# Side-chain requirements of a minibinder against a DUF4864 domain-containing protein

A loop aspartate is the only charged residue at the site examined on this DUF4864 domain-containing protein. The rest comprises a partly hydrophobic helical face, a short stretch of strand and neighboring loop residues. All structures and binding effects described here were computed, and experiments would be needed to confirm them.

Target sequence: MPRRHSHFCSRFLAPLLAALALGGALHSAQADTLKTEAEVRALADKVMAEAGAGRTDDAYGLLSPYSLVDIRALENARTQARSSRMAIEALVGNSVGYEFIRSEKVGQSLLKLTYIEKTERQAIPWMFIFYKAPTGWAVSTFSNGADVDALFDH

Starting binder, 84 residues: AIRLVLAALEREAREQGDDFRELADLMRRYRDADDDERREIRRELRRAYRRTRDRFRRRFPFAANPALTLLRLFLEGSGGTDSV

Co-folded model of the target and the binder:
Amino acid sequence: MPRRHSHFCSRFLAPLLAALALGGALHSAQADTLKTEAEVRALADKVMAEAGAGRTDDAYGLLSPYSLVDIRALENARTQARSSRMAIEALVGNSVGYEFIRSEKVGQSLLKLTYIEKTERQAIPWMFIFYKAPTGWAVSTFSNGADVDALFDH
Amino acid sequence: AIRLVLAALEREAREQGDDFRELADLMRRYRDADDDERREIRRELRRAYRRTRDRFRRRFPFAANPALTLLRLFLEGSGGTDSV
Repeated sequence: MPRRHSHFCSRFLAPLLAALALGGALHSAQADTLKTEAEVRALADKVMAEAGAGRTDDAYGLLSPYSLVDIRALENARTQARSSRMAIEALVGNSVGYEFIRSEKVGQSLLKLTYIEKTERQAIPWMFIFYKAPTGWAVSTFSNGADVDALFDH
Repeated sequence: AIRLVLAALEREAREQGDDFRELADLMRRYRDADDDERREIRRELRRAYRRTRDRFRRRFPFAANPALTLLRLFLEGSGGTDSV
């Protein structure tokens, strides 16, 4: 490959070519990916360890590099989580841990991981769906705070 | 806790419409009610919550709504009591 790789990143002839050049040098619009399902599980475990320690914003921060969700949507969700946390804690107390509930696959390209955040008084479900893109696994969607009875419907 | 749940429901009523307006109205009635009325309104809140949750889940099967989360946690709280 010629040394023009870095020069190509600095030259833009079309919007699509500019995106490709930035993808090689910067990762602002492209998710990092994970190679294996074991690494996917390890990421989700780390996210939930932060959530279970009461560090919900840090949990979002760990997930963020691997998310296919648009950056604005992700930041909105993160802001909403920050604004809701005090009310949640007033109702259920502090986080005291987490528990892995199940892993579910649909085909070879969709993996759903389900957890609870444990609090002093109640469980808060957390759910992640990973998609296997050509470059590896990335988070397709995630949520927390769904009804506990949804854990029994799968 | 009542104030926090109500504020969240009122915000969603502006964004989402009728279902959240019903929940906000019930929550306001709950705020203003005595203990005997609160038991009755709480049963109404549970029924309305379940309807709204089911509609939301059908539209967004993998998402959560913060107002519904707060209301669920309120309704599932120990004894459902709220003194402030």

Initially, the binder's fourth helix lay against target A87, I88, L91 and V92 and hydrogen-bonded to the backbone of target G145 and A146, beside the aspartate, D147. A script chose the replacements, always in the binder, and each variant was built on and compared with the running best.

## 1. R55E and L70V

Binder R55, in helix 3, had no steady contact, while L70, in helix 4, rested on target A87, I88 and L91. The predicted effect was neutral, and the starting design was kept. The pose shifted, V70 retained only A87, and binder L73 lost its backbone hydrogen bond to target Q122, suggesting that some of this packing was dispensable.

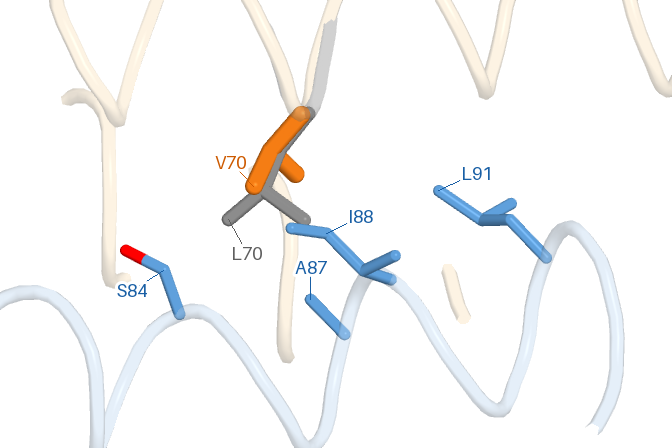
L70V near target A87, I88 and L91, with the old binder laid onto the new pose; in close-ups the old side chain is gray, the new one orange and target residues blue. The close-ups each come from a single predicted structure, whose polar contacts are dashed; the text goes by what most predictions agree on, which may be fewer bonds.

## 2. V5Y, R53H, T69W and L73T

Binder V5 grazed target L91, R53 formed salt bridges with D147 and D149, and T69 hydrogen-bonded to the G145 backbone. Binder L73 lay against target I88, L91, V92 and Q122. The variant was computed to be unfavorable and was discarded. No reliable pose emerged; crowding by tryptophan and lost hydrophobic contact at position 73 were both plausible causes.

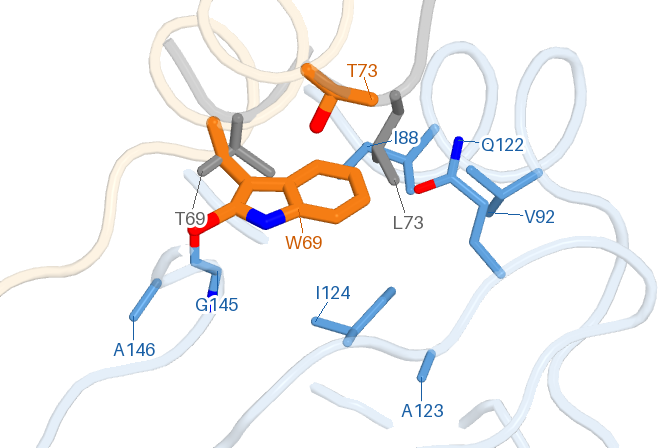
T69W and L73T near target I88, V92 and G145.

## 3. Y49H, A64M, L70Y and L73Q

Binder Y49 hydrogen-bonded to target D147, loop residue A64 touched G145, and both leucines covered the hydrophobic patch around I88. The replacements were predicted to destabilize the complex and were dropped. The binder could not be placed with confidence, perhaps because polar groups suited that patch poorly.

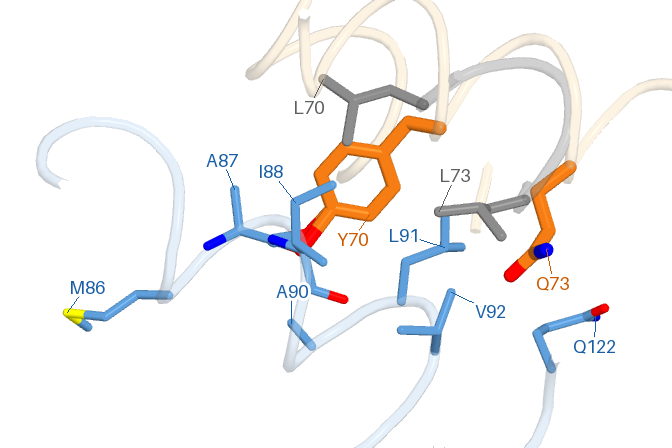
L70Y and L73Q near target A87, I88, L91 and V92.

## 4. P66Q, T69S, L73V and E76L

Along binder helix 4, P66 touched target Q80, T69 met G145, L73 covered the patch, and E76 sat near the like-charged D147. The predicted effect was negative, leaving the starting design in place. The pose was uncertain, so any benefit from removing the charge could not be separated from the cost of shortening L73.

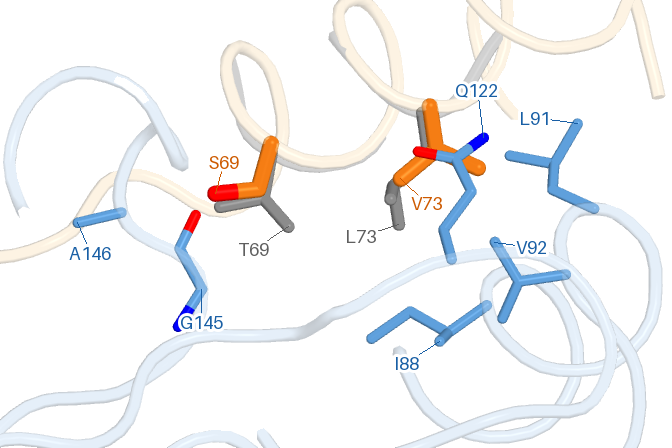
L73V and T69S near target I88, V92 and G145, with the variant laid onto the earlier design's pose.

## 5. P66S, L70V, G80A and T81D

Binder P66 contacted target Q80 and L70 contacted A87, I88 and L91, whereas G80 and T81, in the tail, made no lasting contact. This variant was computed to be favorable and became the running best. S66 lightly touched target Q80, A81 and S84, and V70 kept A87 and I88. Binder L4 gained target M86 and E12 hydrogen-bonded to Q80, although L73 lost its bond to Q122. Closer engagement of helix 1 may have helped, but no replacement could be credited alone.

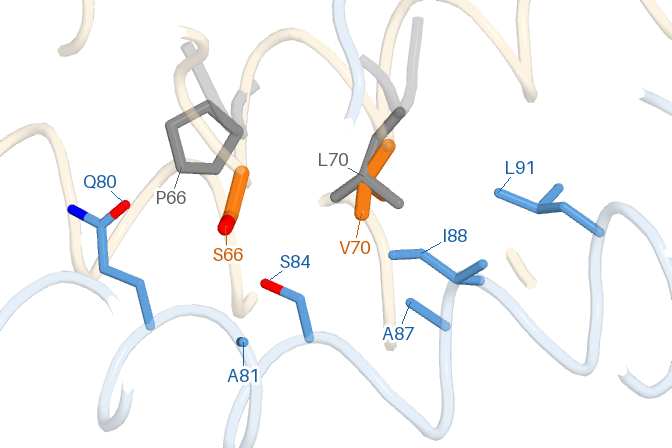
L70V and P66S near target Q80, S84, A87 and I88.

## 6. A7E and D36E

Neither binder A7, in helix 1, nor D36, in helix 3, engaged the target. Predicted binding was essentially unchanged, and variant 5 remained the running best. Both glutamates also stayed clear of the interface, which probably explained their neutrality.

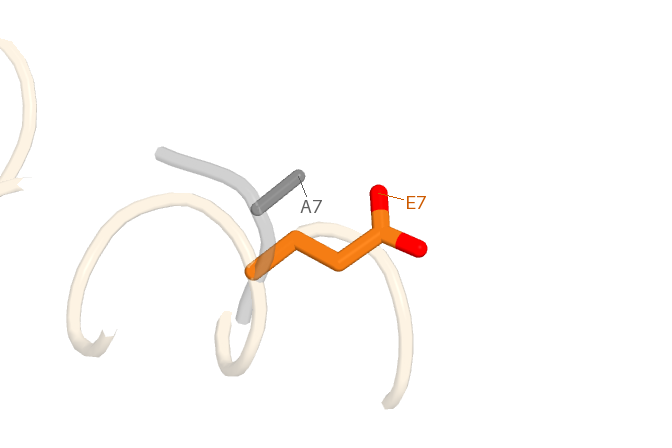
A7E, with no target residue close enough to be drawn.

## 7. L4A and R53M

Binder L4 rested on target M86 and A87, and R53 formed a salt bridge with D147. The pair was predicted to destabilize the complex and was not retained. No dependable pose was obtained. Alanine has little reach and methionine no charge, so either loss could have mattered.

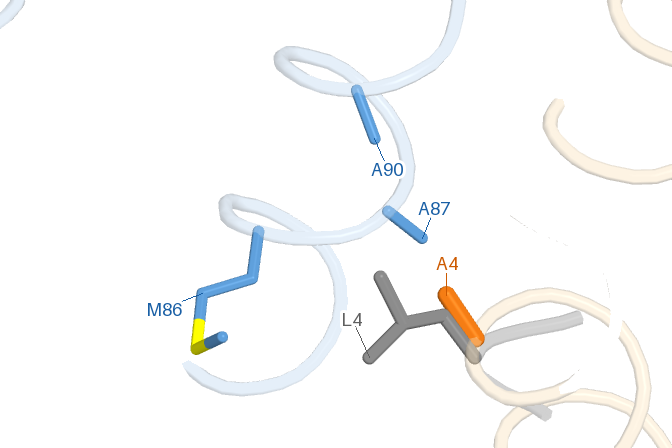
L4A near target M86, A87 and A90.

## 8. A8V and A64S

Binder A8, in helix 1, had no steady partner, and A64 touched target G145. The predicted effect was positive, and both replacements were carried forward. V8 brushed target S83, S84 and A87, while S64 hydrogen-bonded to the N144 backbone; binder F62 lost its backbone bond to S143. The added hydroxyl and the slightly larger hydrophobic group may both have improved the fit.

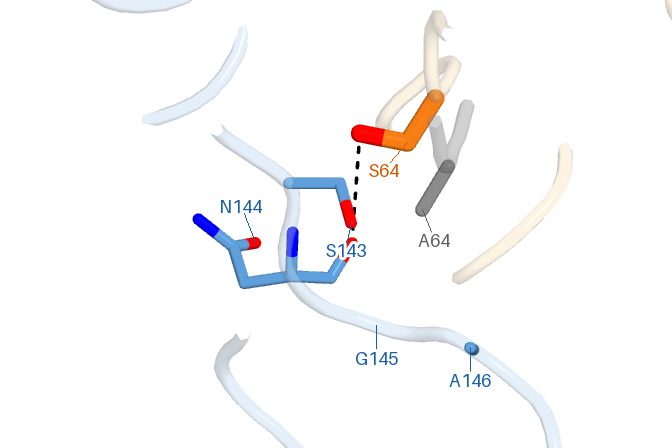
A64S near target S143, N144 and G145.

## 9. L73V and F74L

Binder L73 contacted target I88, L91 and V92, and its neighbor F74 contacted L91. The variant was computed to be strongly unfavorable, so variant 8 stood. The pose moved and V73 no longer reached I88, although the leucine at position 74 still met L91. Shrinking adjacent side chains probably left the patch poorly covered.

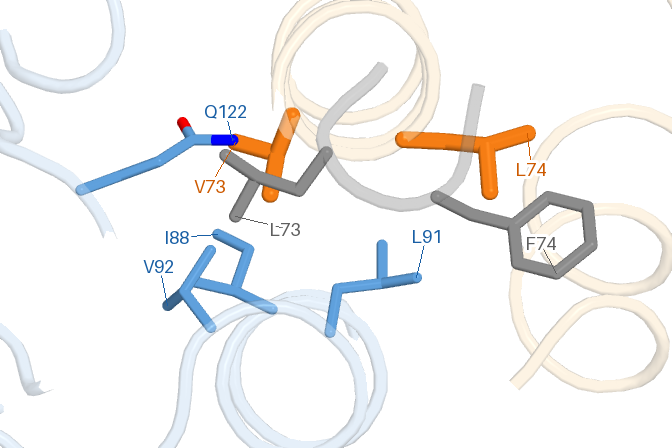
L73V and F74L near target I88, L91 and V92.

## 10. S66I, R72F, L73P and F74L

Binder S66 skimmed target Q80 and S84, R72 hydrogen-bonded to the G145 and A146 backbone, and L73 and F74 covered the patch. The predicted effect was large and negative, and the variant was discarded. Its pose was unresolved. Proline could have disrupted helix 4, and phenylalanine could not supply arginine's hydrogen bonds.

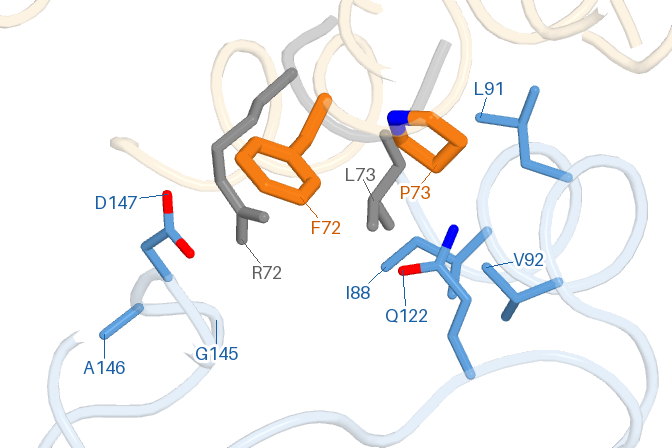
R72F and L73P near target I88, V92, G145 and A146, with the variant laid onto the earlier design's pose.

## 11. V8A, E12Q, F62A and S66P

All four binder residues made light contacts: V8 with target S83, S84 and A87, E12 with Q80, F62 with T141 and S143, and S66 with Q80 and S84. The set was computed to be unfavorable and was dropped. A8 lost contact, Q12 stayed near target Q80, A62 grazed M127 and S143, and P66 settled against Q80. Reversing the earlier replacements at positions 8 and 66 may have contributed, but these modest contact changes gave no clear explanation.

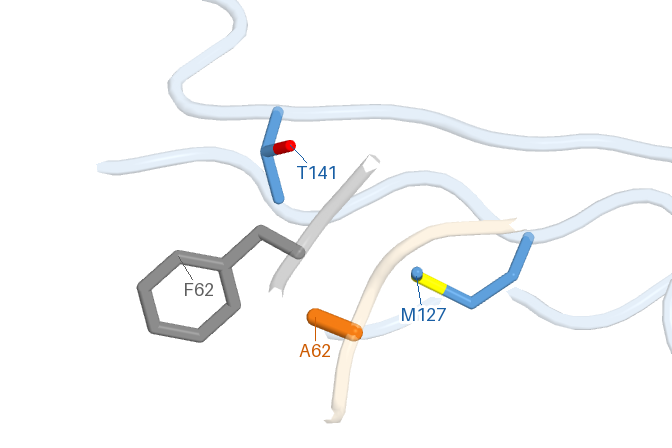
F62A near target M127 and T141.

## 12. R11E and E76T

Binder R11 lightly touched target S83, and E76 lay near D147. The predicted effect was negligible, leaving the running best unchanged. E11 made no steady contact, while T76 hydrogen-bonded to target Q122. Either the changes offset each other or neither mattered much.

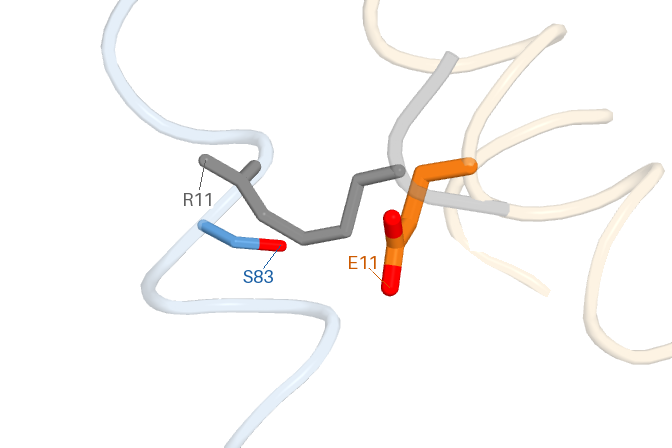
R11E near target S83.

## 13. A1K and V70I

Binder A1 grazed target A90 and L91, and V70 sat against A87 and I88. The variant was predicted to destabilize the complex and was rejected. K1 contacted target L91 but approached the like-charged R121, and I70 made only glancing contacts. In the shifted pose, binder L73 regained its bond to Q122, but L4 left M86 and A87. Charge repulsion and displacement of helix 1 were possible causes.

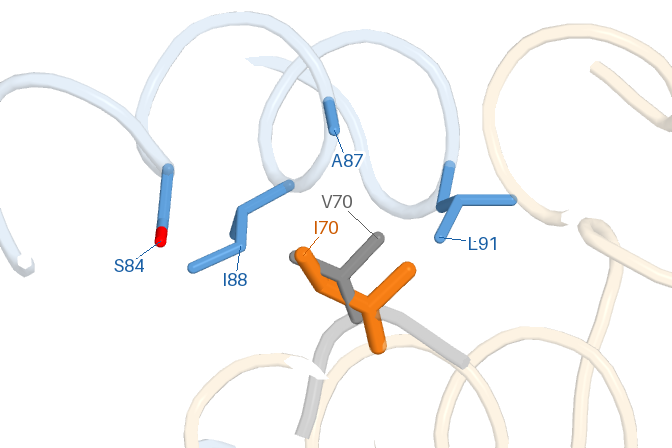
V70I near target S84, A87, I88 and L91.

## 14. D35P and A63L

Neither binder D35, in helix 3, nor A63, in the loop before helix 4, had a steady contact. The pair was predicted to stabilize the complex and became the running best. L63 reached a second hydrophobic patch, target V69, A73 and A77. Binder F62 gained a backbone-to-backbone hydrogen bond with target F142, S64 met S143, and E12 rested on Q80. Leucine probably anchored the loop, although an indirect contribution from P35, still outside the interface, was not excluded.

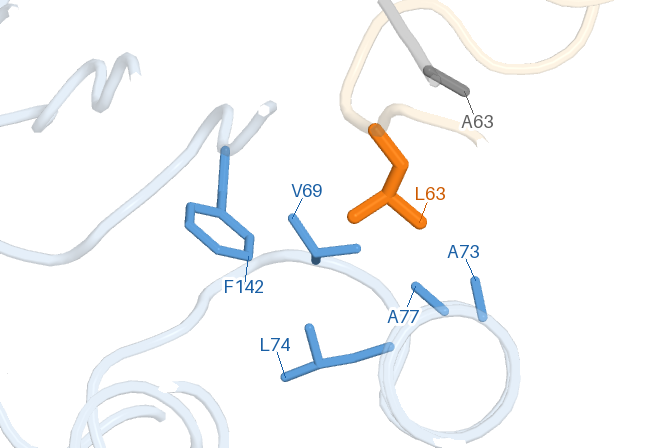
A63L near target V69, A73, L74, A77 and F142.

## 15. F74A and E76H

Binder F74 rested on target L91, and E76 remained near D147. The predicted effect was negative, and variant 14 was kept. A74 still touched target L91 and H76 grazed D147, but binder L73 lost L91. Since threonine had been tolerated at position 76, loss of the aromatic ring seemed the likelier cause.

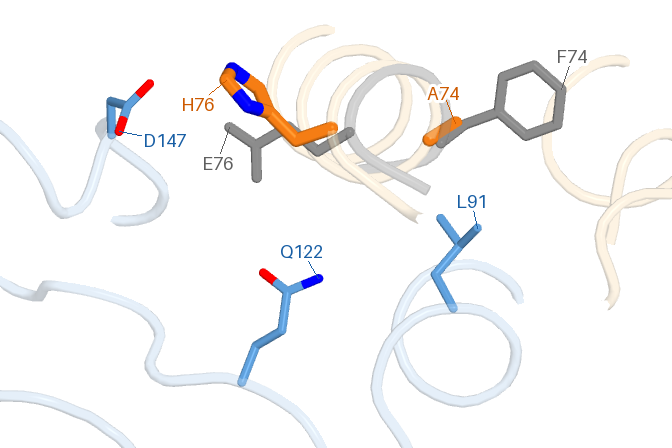
E76H and F74A near target L91, Q122 and D147.

## 16. L4V and R72H

Binder L4 contacted target M86 and A87, while R72 bonded to the G145 and A146 backbone and touched D147. The variant was computed to be neutral and was not adopted. V4 kept only A87, and H72 kept only D147. Binder E76 was no longer close to D147, which may have offset the lost hydrogen bonds.

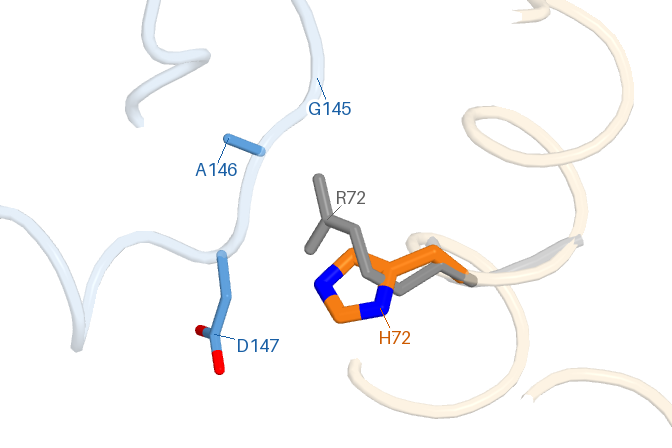
R72H near target G145, A146 and D147.

## 17. L73Y and E76K

Binder L73 lay on target I88, L91 and V92, with E76 near D147. These replacements were computed to be unfavorable and were discarded. Y73 kept those contacts, added Q122 and hydrogen-bonded to the A123 backbone, while K76 brushed Q122 and D147. However, the pose shifted, separating binder position 62 from target F142 and binder L63 from target V69 and A73. The local gains apparently came at the expense of the loop anchor.

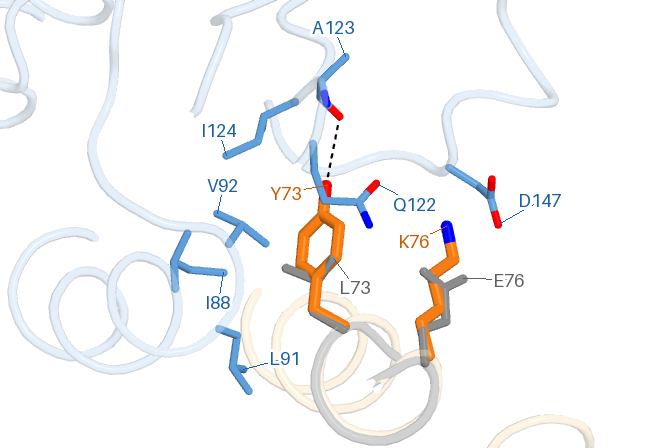
L73Y and E76K near target I88, Q122, A123 and D147, with the old binder laid onto the new pose.

## 18. V5D, F62Y, N65K and V70R

Binder V5 and N65 grazed target L91 and Q80, respectively. The F62 backbone bonded to target F142, and V70 contacted S84, A87 and I88. The variant was predicted to destabilize the complex greatly and was dropped. No credible pose was found, possibly because aspartate and arginine placed charges against hydrophobic surface.

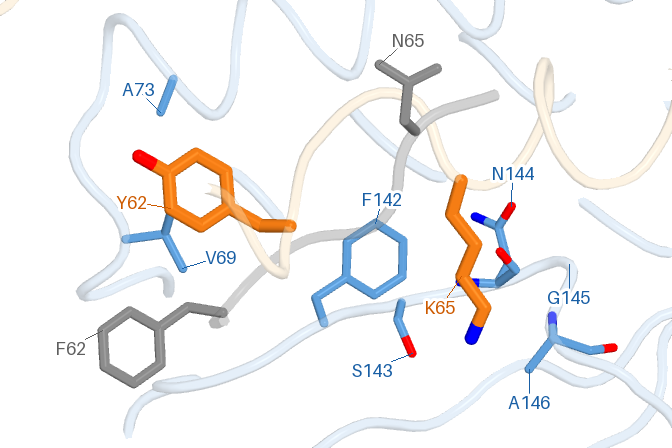
F62Y and N65K near target V69, F142 and S143, with the variant laid onto the earlier design's pose.

## 19. F62A and V70T

Binder F62 met target F142 through its backbone, and V70 lay against S84, A87 and I88. The predicted effect was positive, and both replacements were retained. A62 preserved the backbone bond, which needed no aromatic ring, and T70 lightly touched target S84, A87, I88 and L91. F62A had also appeared in unfavorable variant 11, with other replacements and before L63 was present. The contacts did not explain the gain.

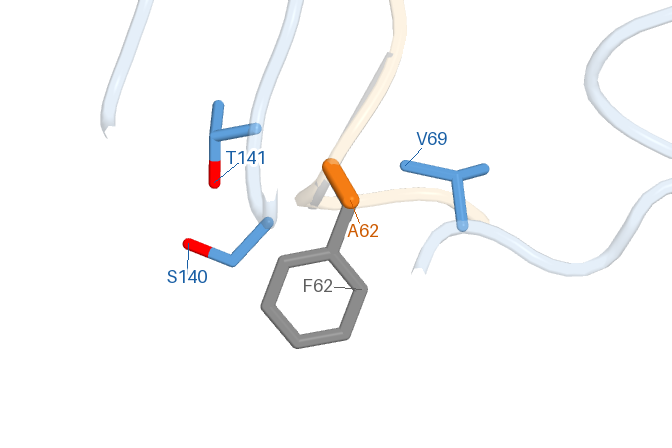
F62A near target V69, S140 and T141.

## Final design and target preferences

Variant 19 was the best overall, with a confidently modelled interface and a predicted standing far above the start. It carried A8V, D35P, F62A, A63L, A64S, P66S, V70T, G80A and T81D.

Final binder: AIRLVLAVLEREAREQGDDFRELADLMRRYRDADPDERREIRRELRRAYRRTRDRFRRRFPALSNSALTTLRLFLEGSGADDSV

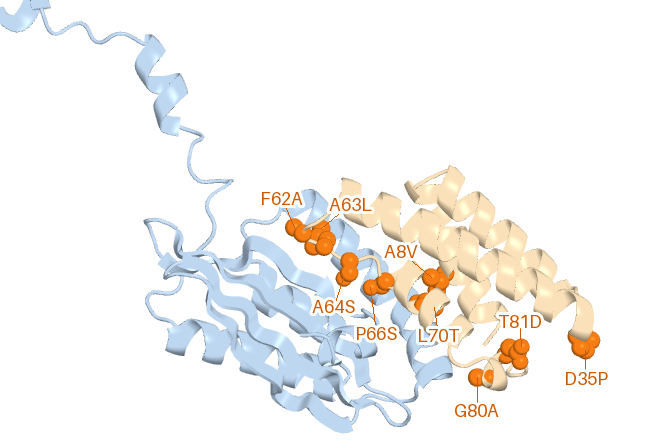
The final complex, with the target pale blue, the binder pale orange and side chains that differ from the start as orange spheres.

The predictions favored hydrophobic coverage of two patches. Binder L73 and F74 covered target I88, L91 and V92, and binder L63 covered target V69, A73, L74 and A77. Every variant that replaced binder L73 or F74 was computed to be unfavorable, although each carried more than one replacement. In helix 1, aliphatic residues at positions 4 and 8 suited target M86, A87 and S84.

Elsewhere, the models favored compact side chains and hydrogen bonding: alanine at binder position 62 with its backbone paired to target F142, serine at 64 bonded to N144, serine at 66 and threonine at 70. Binder R11 bonded to target S83, E12 and N65 to Q80, and R72 to the G145 and A146 backbone, though R11 and R72 appeared replaceable. No variant that removed the like charge near target D147 brought a predicted gain.

On this computed evidence, the changes to avoid were shrinking the side chains at binder positions 73 and 74, adding bulk that displaced the loop anchor, and placing charges against the hydrophobic face or near like-charged target R121.